User: The target is an HTH merR-type domain-containing protein from an unclassified Arthrobacter.

Target sequence: MKIGDLAEATGVSTRLLRYYEEQGLLHPDRSANGYRSYPYGAVEIVKQIRALLHAGLPTEVIRCALPCLDGHHIDVSEEPDGPLATRLREEVANIDERIRSLTRHRNMISEYLAPLNHPRASSKLSGPVRDLP

Starting minibinder: SSNGFTEASFALQFLAYLDEGGTDPEEFLRRIRLVSDASPAELIEYARATIAELDLSDDDAELLRRFIRAVRRQ

Computed backbone of the complex, before any changes:
Amino acid sequence: MKIGDLAEATGVSTRLLRYYEEQGLLHPDRSANGYRSYPYGAVEIVKQIRALLHAGLPTEVIRCALPCLDGHHIDVSEEPDGPLATRLREEVANIDERIRSLTRHRNMISEYLAPLNHPRASSKLSGPVRDLP
Amino acid sequence: SSNGFTEASFALQFLAYLDEGGTDPEEFLRRIRLVSDASPAELIEYARATIAELDLSDDDAELLRRFIRAVRRQ
Repeated sequence: MKIGDLAEATGVSTRLLRYYEEQGLLHPDRSANGYRSYPYGAVEIVKQIRALLHAGLPTEVIRCALPCLDGHHIDVSEEPDGPLATRLREEVANIDERIRSLTRHRNMISEYLAPLNHPRASSKLSGPVRDLP
Repeated sequence: SSNGFTEASFALQFLAYLDEGGTDPEEFLRRIRLVSDASPAELIEYARATIAELDLSDDDAELLRRFIRAVRRQ
């Protein structure tokens, strides 16, 4: 398929697909007339890149996590203490910390809102808070 | 930032935001904060590098200049 077909199938613009190539995330072939050519498996690869970008993974981590298009597949389970597995564990830990920070912020906002949801109980919120059955 | 979020990571996020029809620099800043712990200074540097290195339309470049102003207001 050509770049325009891939863009239509994935919802990713041709500008962004070319940038994926520049960043080493996507490896098109060249047709006889010099246009970019992609196997149908590229649709799934682009969807995976989009999902990993949405999760906030850095470009280098995405590049290491994606399957090889030439049939060479790096299996993290074969090198559980290798550099790829180590990098992925670091990214999980970073994501977990961001989740904890957002949760603390959400909880703080919820504490400020609690008096508005329970007007009679809110008069006592400045002291110890008790749940009543 | 220490998590490896780079100029390339920022540019990828920006181009994806544009693909979604994004036009609001404060919305983009909120999205970046969900995926990056980069400092305000780093975000400004990344936005400037994206303007300098990508062939952006005038409107897209202006969106990043407005993003820079939004970062400075925080």

All structures and binding effects here are computed rather than measured.

So if I introduce p.Ala8Ile + p.Ala11Ser + p.Leu15Phe + p.Leu54Lys into the binder, does binding go down?

Advisor: Yes, predicted binding drops sharply. In the starting design, our baseline, binder Ala11, Leu15 and Leu54 gather around target Tyr19, while Ala8 rests against target Gln23. The variant has no reliable pose. Disrupting the nonpolar cover over Tyr19 may be the cause, but no single mutation can be blamed.

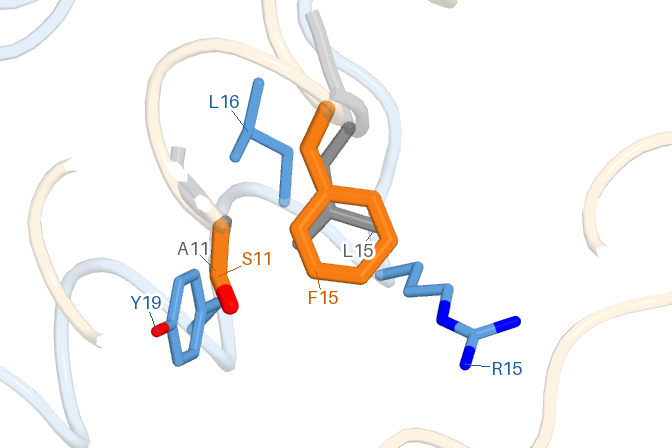
Binder p.Leu15Phe + p.Ala11Ser, with old side chains gray, new ones orange, and target Arg15, Leu16 and Tyr19 blue. Here and below, any dashes link polar atoms that lie close in one sampled model; the text goes by what most predictions agree on, which may be fewer bonds.

User: Tell me if p.Gly4Glu + p.Leu12Met + p.Gln13Asn + p.Leu34Phe compromises binding.

Advisor: Yes, predicted binding is compromised. Binder Met12 keeps leucine's contacts with target Tyr19, Tyr20, Leu53 and Thr59, adding Gln23 and Leu25. However, the binder's shorter Asn13 loses the hydrogen bond to the backbone of target Leu53, Phe34 loses a backbone hydrogen bond to target Arg98, and Glu4 finds no lasting partner. The lost bonds may outweigh the added packing.

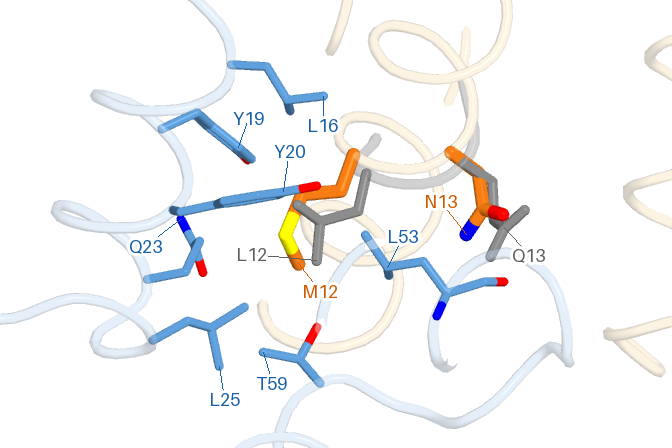
Binder p.Leu12Met + p.Gln13Asn with target Tyr19, Tyr20, Leu53 and Thr59.

User: I'm deciding whether to order p.Leu12Phe + p.Ser36Thr + p.Leu56Met + p.Asp60His. Does it bind better or worse than the baseline?

Advisor: Much worse, by prediction, and it cannot be placed confidently. Binder Ser36 and Leu56 are peripheral loop residues, so likelier causes are a bulky ring crowding the Leu12 site and the removal of Asp60's salt bridge to target Arg15.

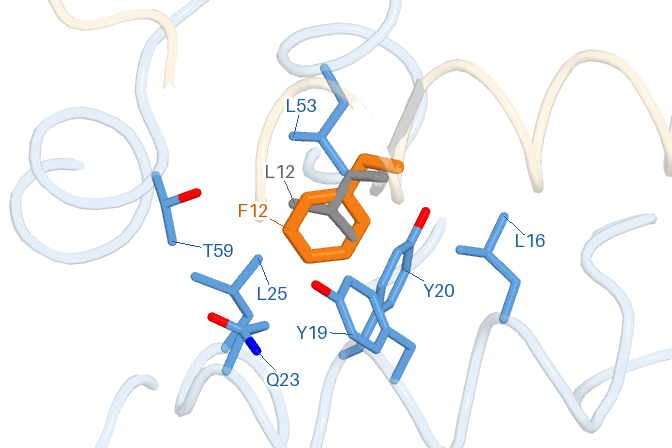
Binder p.Leu12Phe with target Tyr19, Tyr20, Leu53 and Thr59.

User: Rank p.Leu15Tyr + p.Ser36Tyr against the baseline: which binds more strongly?

Advisor: The baseline is predicted to bind more strongly. In the binder's first helix, Tyr15 lies against target Arg15, Leu16 and Tyr19, as leucine does. Binder Tyr36 only grazes the surface, and binder Leu18 gains packing against target Arg15. These contacts don't explain the decline.

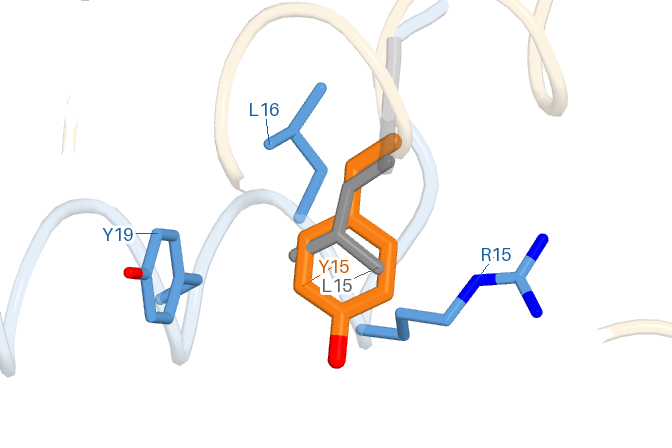
Binder p.Leu15Tyr with target Arg15, Leu16 and Tyr19.

User: How should p.Ala8Ile + p.Leu54Gln be ranked against the baseline?

Advisor: Below it in predicted binding. Binder Ile8 reaches target Thr59 as well as Gln23, and binder Gln54 still meets target Tyr19. A polar amide may suit that ring less than leucine does, though isoleucine's bulk could also matter.

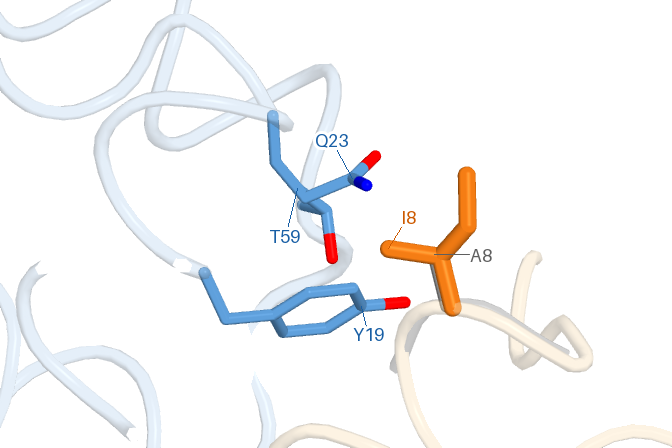
Binder p.Ala8Ile with target Tyr19, Gln23 and Thr59.

User: If p.Leu12Ile + p.Asp19Leu were made, would it lose grip on the target?

Advisor: Yes, its modelled grip loosens greatly, leaving no dependable pose. Binder Asp19, in the first helix, hydrogen-bonds to the backbone and side chain of target Ser13, which leucine's side chain cannot do. Isoleucine also branches nearer the backbone and may fit binder position 12 poorly.

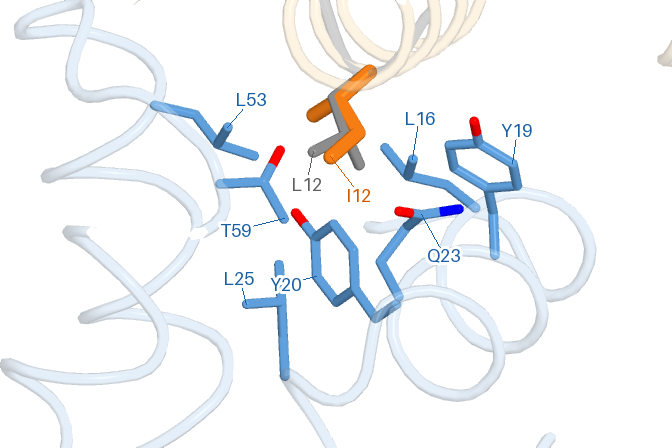
Binder p.Leu12Ile, overlaid on the baseline pose, with target Tyr19, Tyr20 and Leu53.

User: So if I introduce p.Ala16Val + p.Leu34Met + p.Leu54Ala + p.Leu56Phe, does binding go down?

Advisor: Yes, computed binding falls steeply, and the new contacts are uncertain. Alanine at binder position 54 probably covers less of target Tyr19. Binder Ala16 and Leu56 only brush target Leu16 and Arg15, respectively, while binder Leu34 sits against target Leu102; changes there may contribute too.

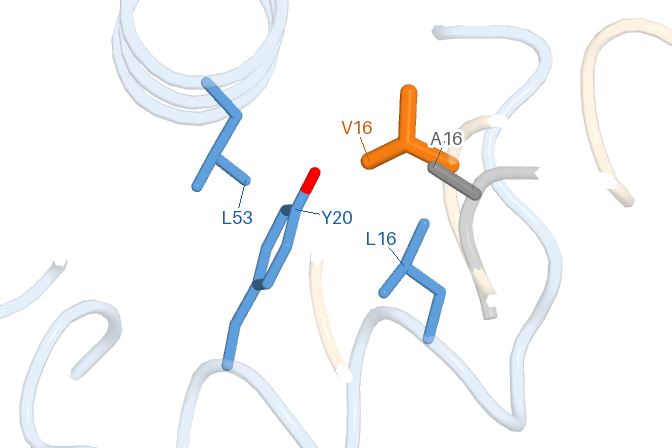
Binder p.Ala16Val with target Leu16, Tyr20 and Leu53.

User: Tell me if p.Asn3Glu + p.Gly4Thr + p.Ser9Asn + p.Asp19Leu compromises binding.

Advisor: Yes, severely in the prediction, with no convincing pose. In the baseline, binder Asn3 makes a backbone hydrogen bond to target Arg87, while Gly4 and Ser9 skim target Pro58. Binder Asp19 is again replaced, so losing its bonds to target Ser13 is a plausible but unproven cause.

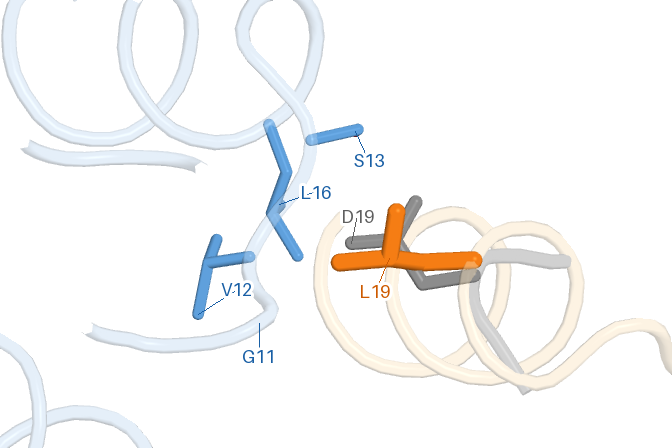
Binder p.Asp19Leu, overlaid on the baseline pose, with target Val12, Ser13 and Leu16.

User: I'm considering ordering p.Leu54Phe + p.Asp60Glu. Does it bind better or worse than the baseline?

Advisor: Better; predicted binding improves, and this becomes the baseline. Binder Phe54, in a loop, keeps the contact with target Tyr19, and Glu60, in the fourth helix, keeps the salt bridge to target Arg15. An aromatic partner for tyrosine or a longer reach toward arginine may help, although the effects can't be separated. The gain comes despite binder Glu53 now lying near the like-charged target Glu22.

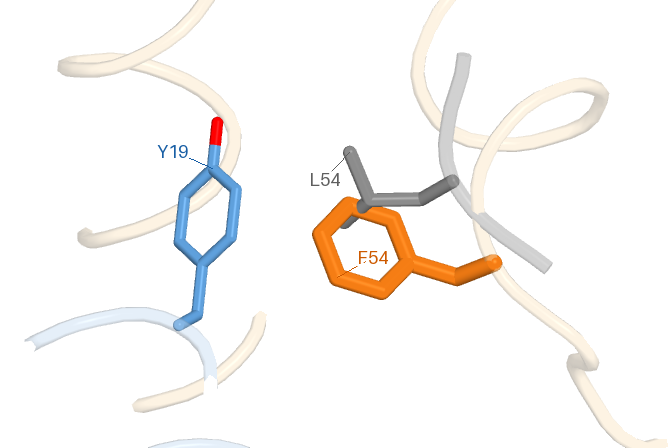
Binder p.Leu54Phe with target Tyr19.

User: Rank p.Asp19His + p.Glu20Tyr against this baseline: which binds more strongly?

Advisor: The baseline, by a wide predicted margin. The variant's placement is unresolved. Binder Glu20 has no stable target contact, so suspicion falls on replacing Asp19, whose small carboxylate suits the backbone and hydroxyl of target Ser13.

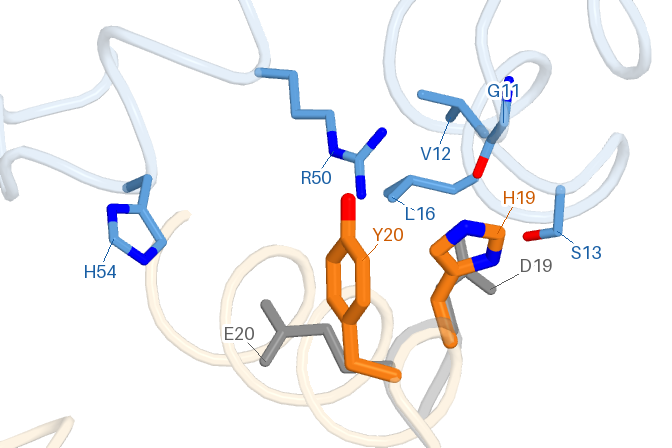
Binder p.Asp19His + p.Glu20Tyr, overlaid on the baseline pose, with target Ser13, Arg50 and His54.

User: How should p.Leu18Asp + p.Asp55Trp be ranked against the baseline?

Advisor: Far below it in computed binding. Both original binder residues only graze target Arg15, whereas Asp18 forms a salt bridge with it and Trp55 a backbone hydrogen bond. These gains don't account for the result; losing a helix-favoring leucine might unsettle the binder itself.

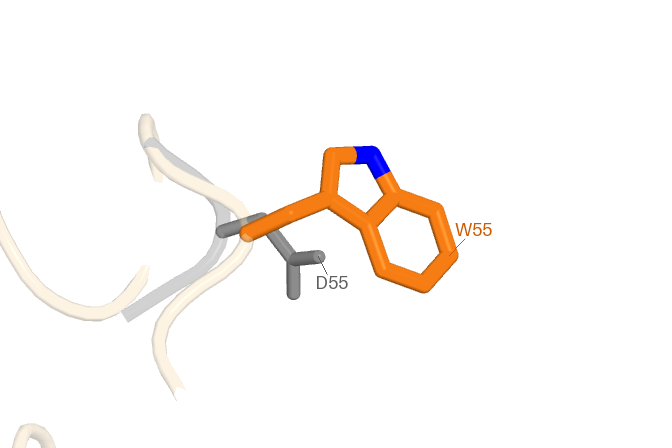
Binder p.Asp55Trp, with no target residue near enough to draw.

User: If p.Asn3Ile + p.Glu60Gln were made, would it lose grip?

Advisor: Yes, its grip is expected to loosen. Binder position 3 makes only glancing contact either way, but neutral Gln60 gives up the salt bridge to target Arg15. Glutamine is about the size of glutamate, which suggests that the charge matters.

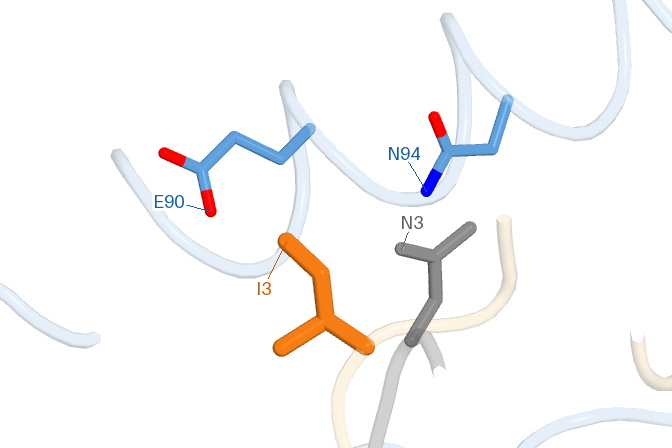
Binder p.Asn3Ile with target Glu90 and Asn94.

User: So if I introduce p.Ser9Asp + p.Ala16Gly + p.Leu34Arg + p.Pro40Asn, does binding go down?

Advisor: No, predicted binding goes up, and all four mutations join the baseline. Where binder Ser9 merely brushes target Thr59, Asp9 hydrogen-bonds to its backbone and side chain and rests against target Pro58. Elsewhere in the binder, Gly16 remains marginal, Asn40 has no lasting contact, and Arg34 loses the backbone bond to target Arg98. Asp9 is the likeliest contributor, but it isn't tested alone.

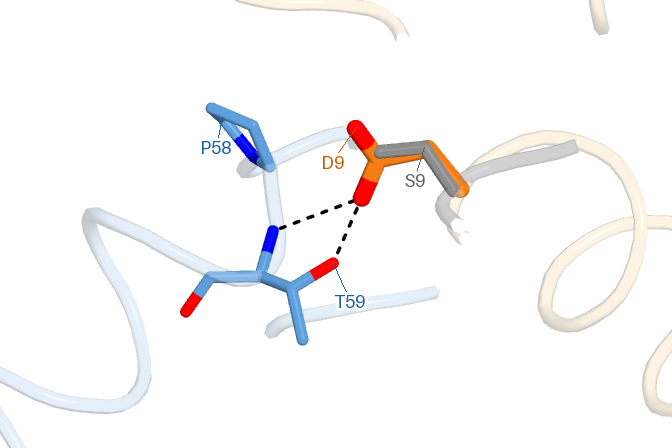
Binder p.Ser9Asp with target Pro58 and Thr59.

User: Tell me if p.Gly16Met + p.Phe54Met compromises binding.

Advisor: No, modelled binding is about the same, so the baseline stays. Binder Met16 reaches target Leu53 and His54, and binder Met54 still covers target Tyr19. Binder Asp55 also gains a backbone hydrogen bond to target Arg15, and Glu53 no longer sits near target Glu22. Losing the aromatic ring might offset these apparent gains.

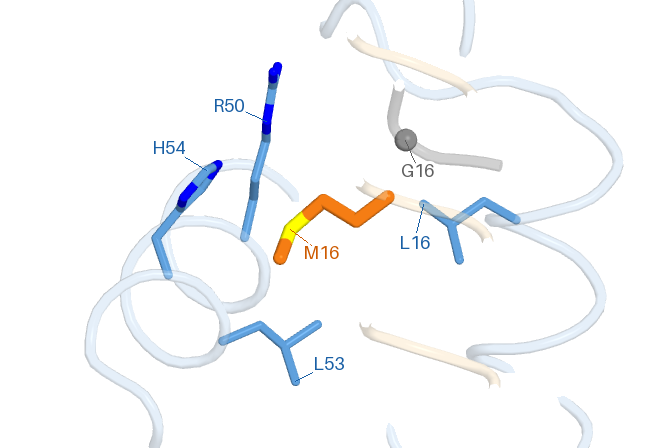
Binder p.Gly16Met with target Leu16, Arg50, Leu53 and His54.

User: I'm deciding whether to order p.Leu18Ile + p.Glu53Ile. Is its binding better or worse?

Advisor: Neither; it is predicted to be about the same, and isn't carried forward. Binder Ile18 grazes target Arg15 as leucine does. Binder Ile53 removes the negative charge near target Glu22 without forming a stable contact, suggesting that this repulsion costs little.

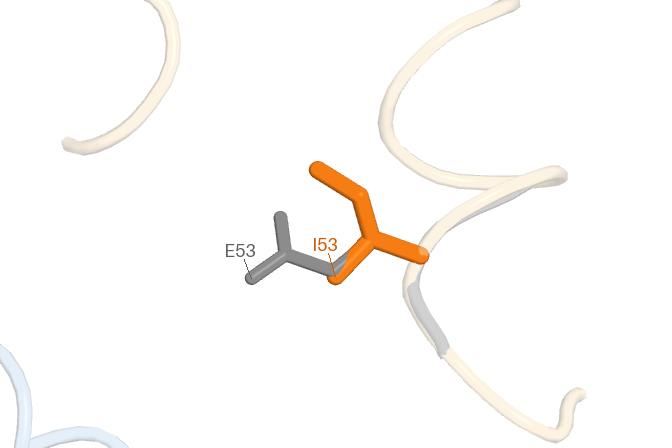
Binder p.Glu53Ile, with the baseline overlaid on the variant's pose and no target residue near enough to draw.

User: Rank p.Leu12Val + p.Gln13Ile + p.Leu15Phe + p.Phe54Ile against the baseline: which binds more strongly?

Advisor: The baseline is predicted to be far stronger, and the variant has no trustworthy pose. Binder positions 12, 15 and 54 all change shape around target Tyr19, and Ile13 lacks the amide that bonds to target Leu53. Staying hydrophobic is apparently not enough.

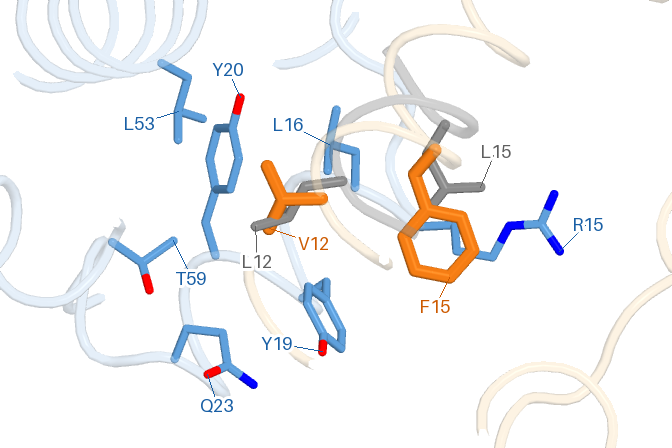
Binder p.Leu12Val + p.Leu15Phe with target Arg15, Leu16, Tyr19, Tyr20 and Leu53.

User: Which design is best overall?

Advisor: The one carrying p.Ser9Asp + p.Ala16Gly + p.Leu34Arg + p.Pro40Asn + p.Leu54Phe + p.Asp60Glu. Its predicted binding is far better than the starting design's, and its interface is modelled with confidence.

Final sequence: SSNGFTEADFALQFLGYLDEGGTDPEEFLRRIRRVSDASNAELIEYARATIAEFDLSDDEAELLRRFIRAVRRQ

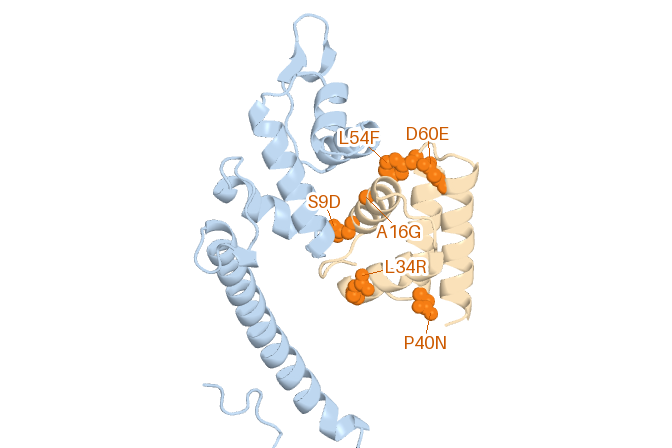
The final complex, with the target pale blue, the binder pale orange and the changed side chains as orange spheres.

User: What does this target want from a binder?

Advisor: The predictions favor a fitted nonpolar core around target Tyr19: leucines at binder positions 12 and 15, small alanines at 8 and 11, and a sizeable hydrophobic residue at 54, such as phenylalanine or perhaps methionine. Around it they favor polar anchors: binder Asp9 for target Thr59, Gln13 for the backbone of target Leu53, Asp19 for target Ser13, and an acid at 60 for target Arg15.

They disfavor replacing binder Leu12 or Asp19, putting aromatics at 15, making 54 small or polar, and removing the charge at 60. Every variant combines mutations, so these preferences are inferences, and extra contacts alone do not ensure better predicted binding.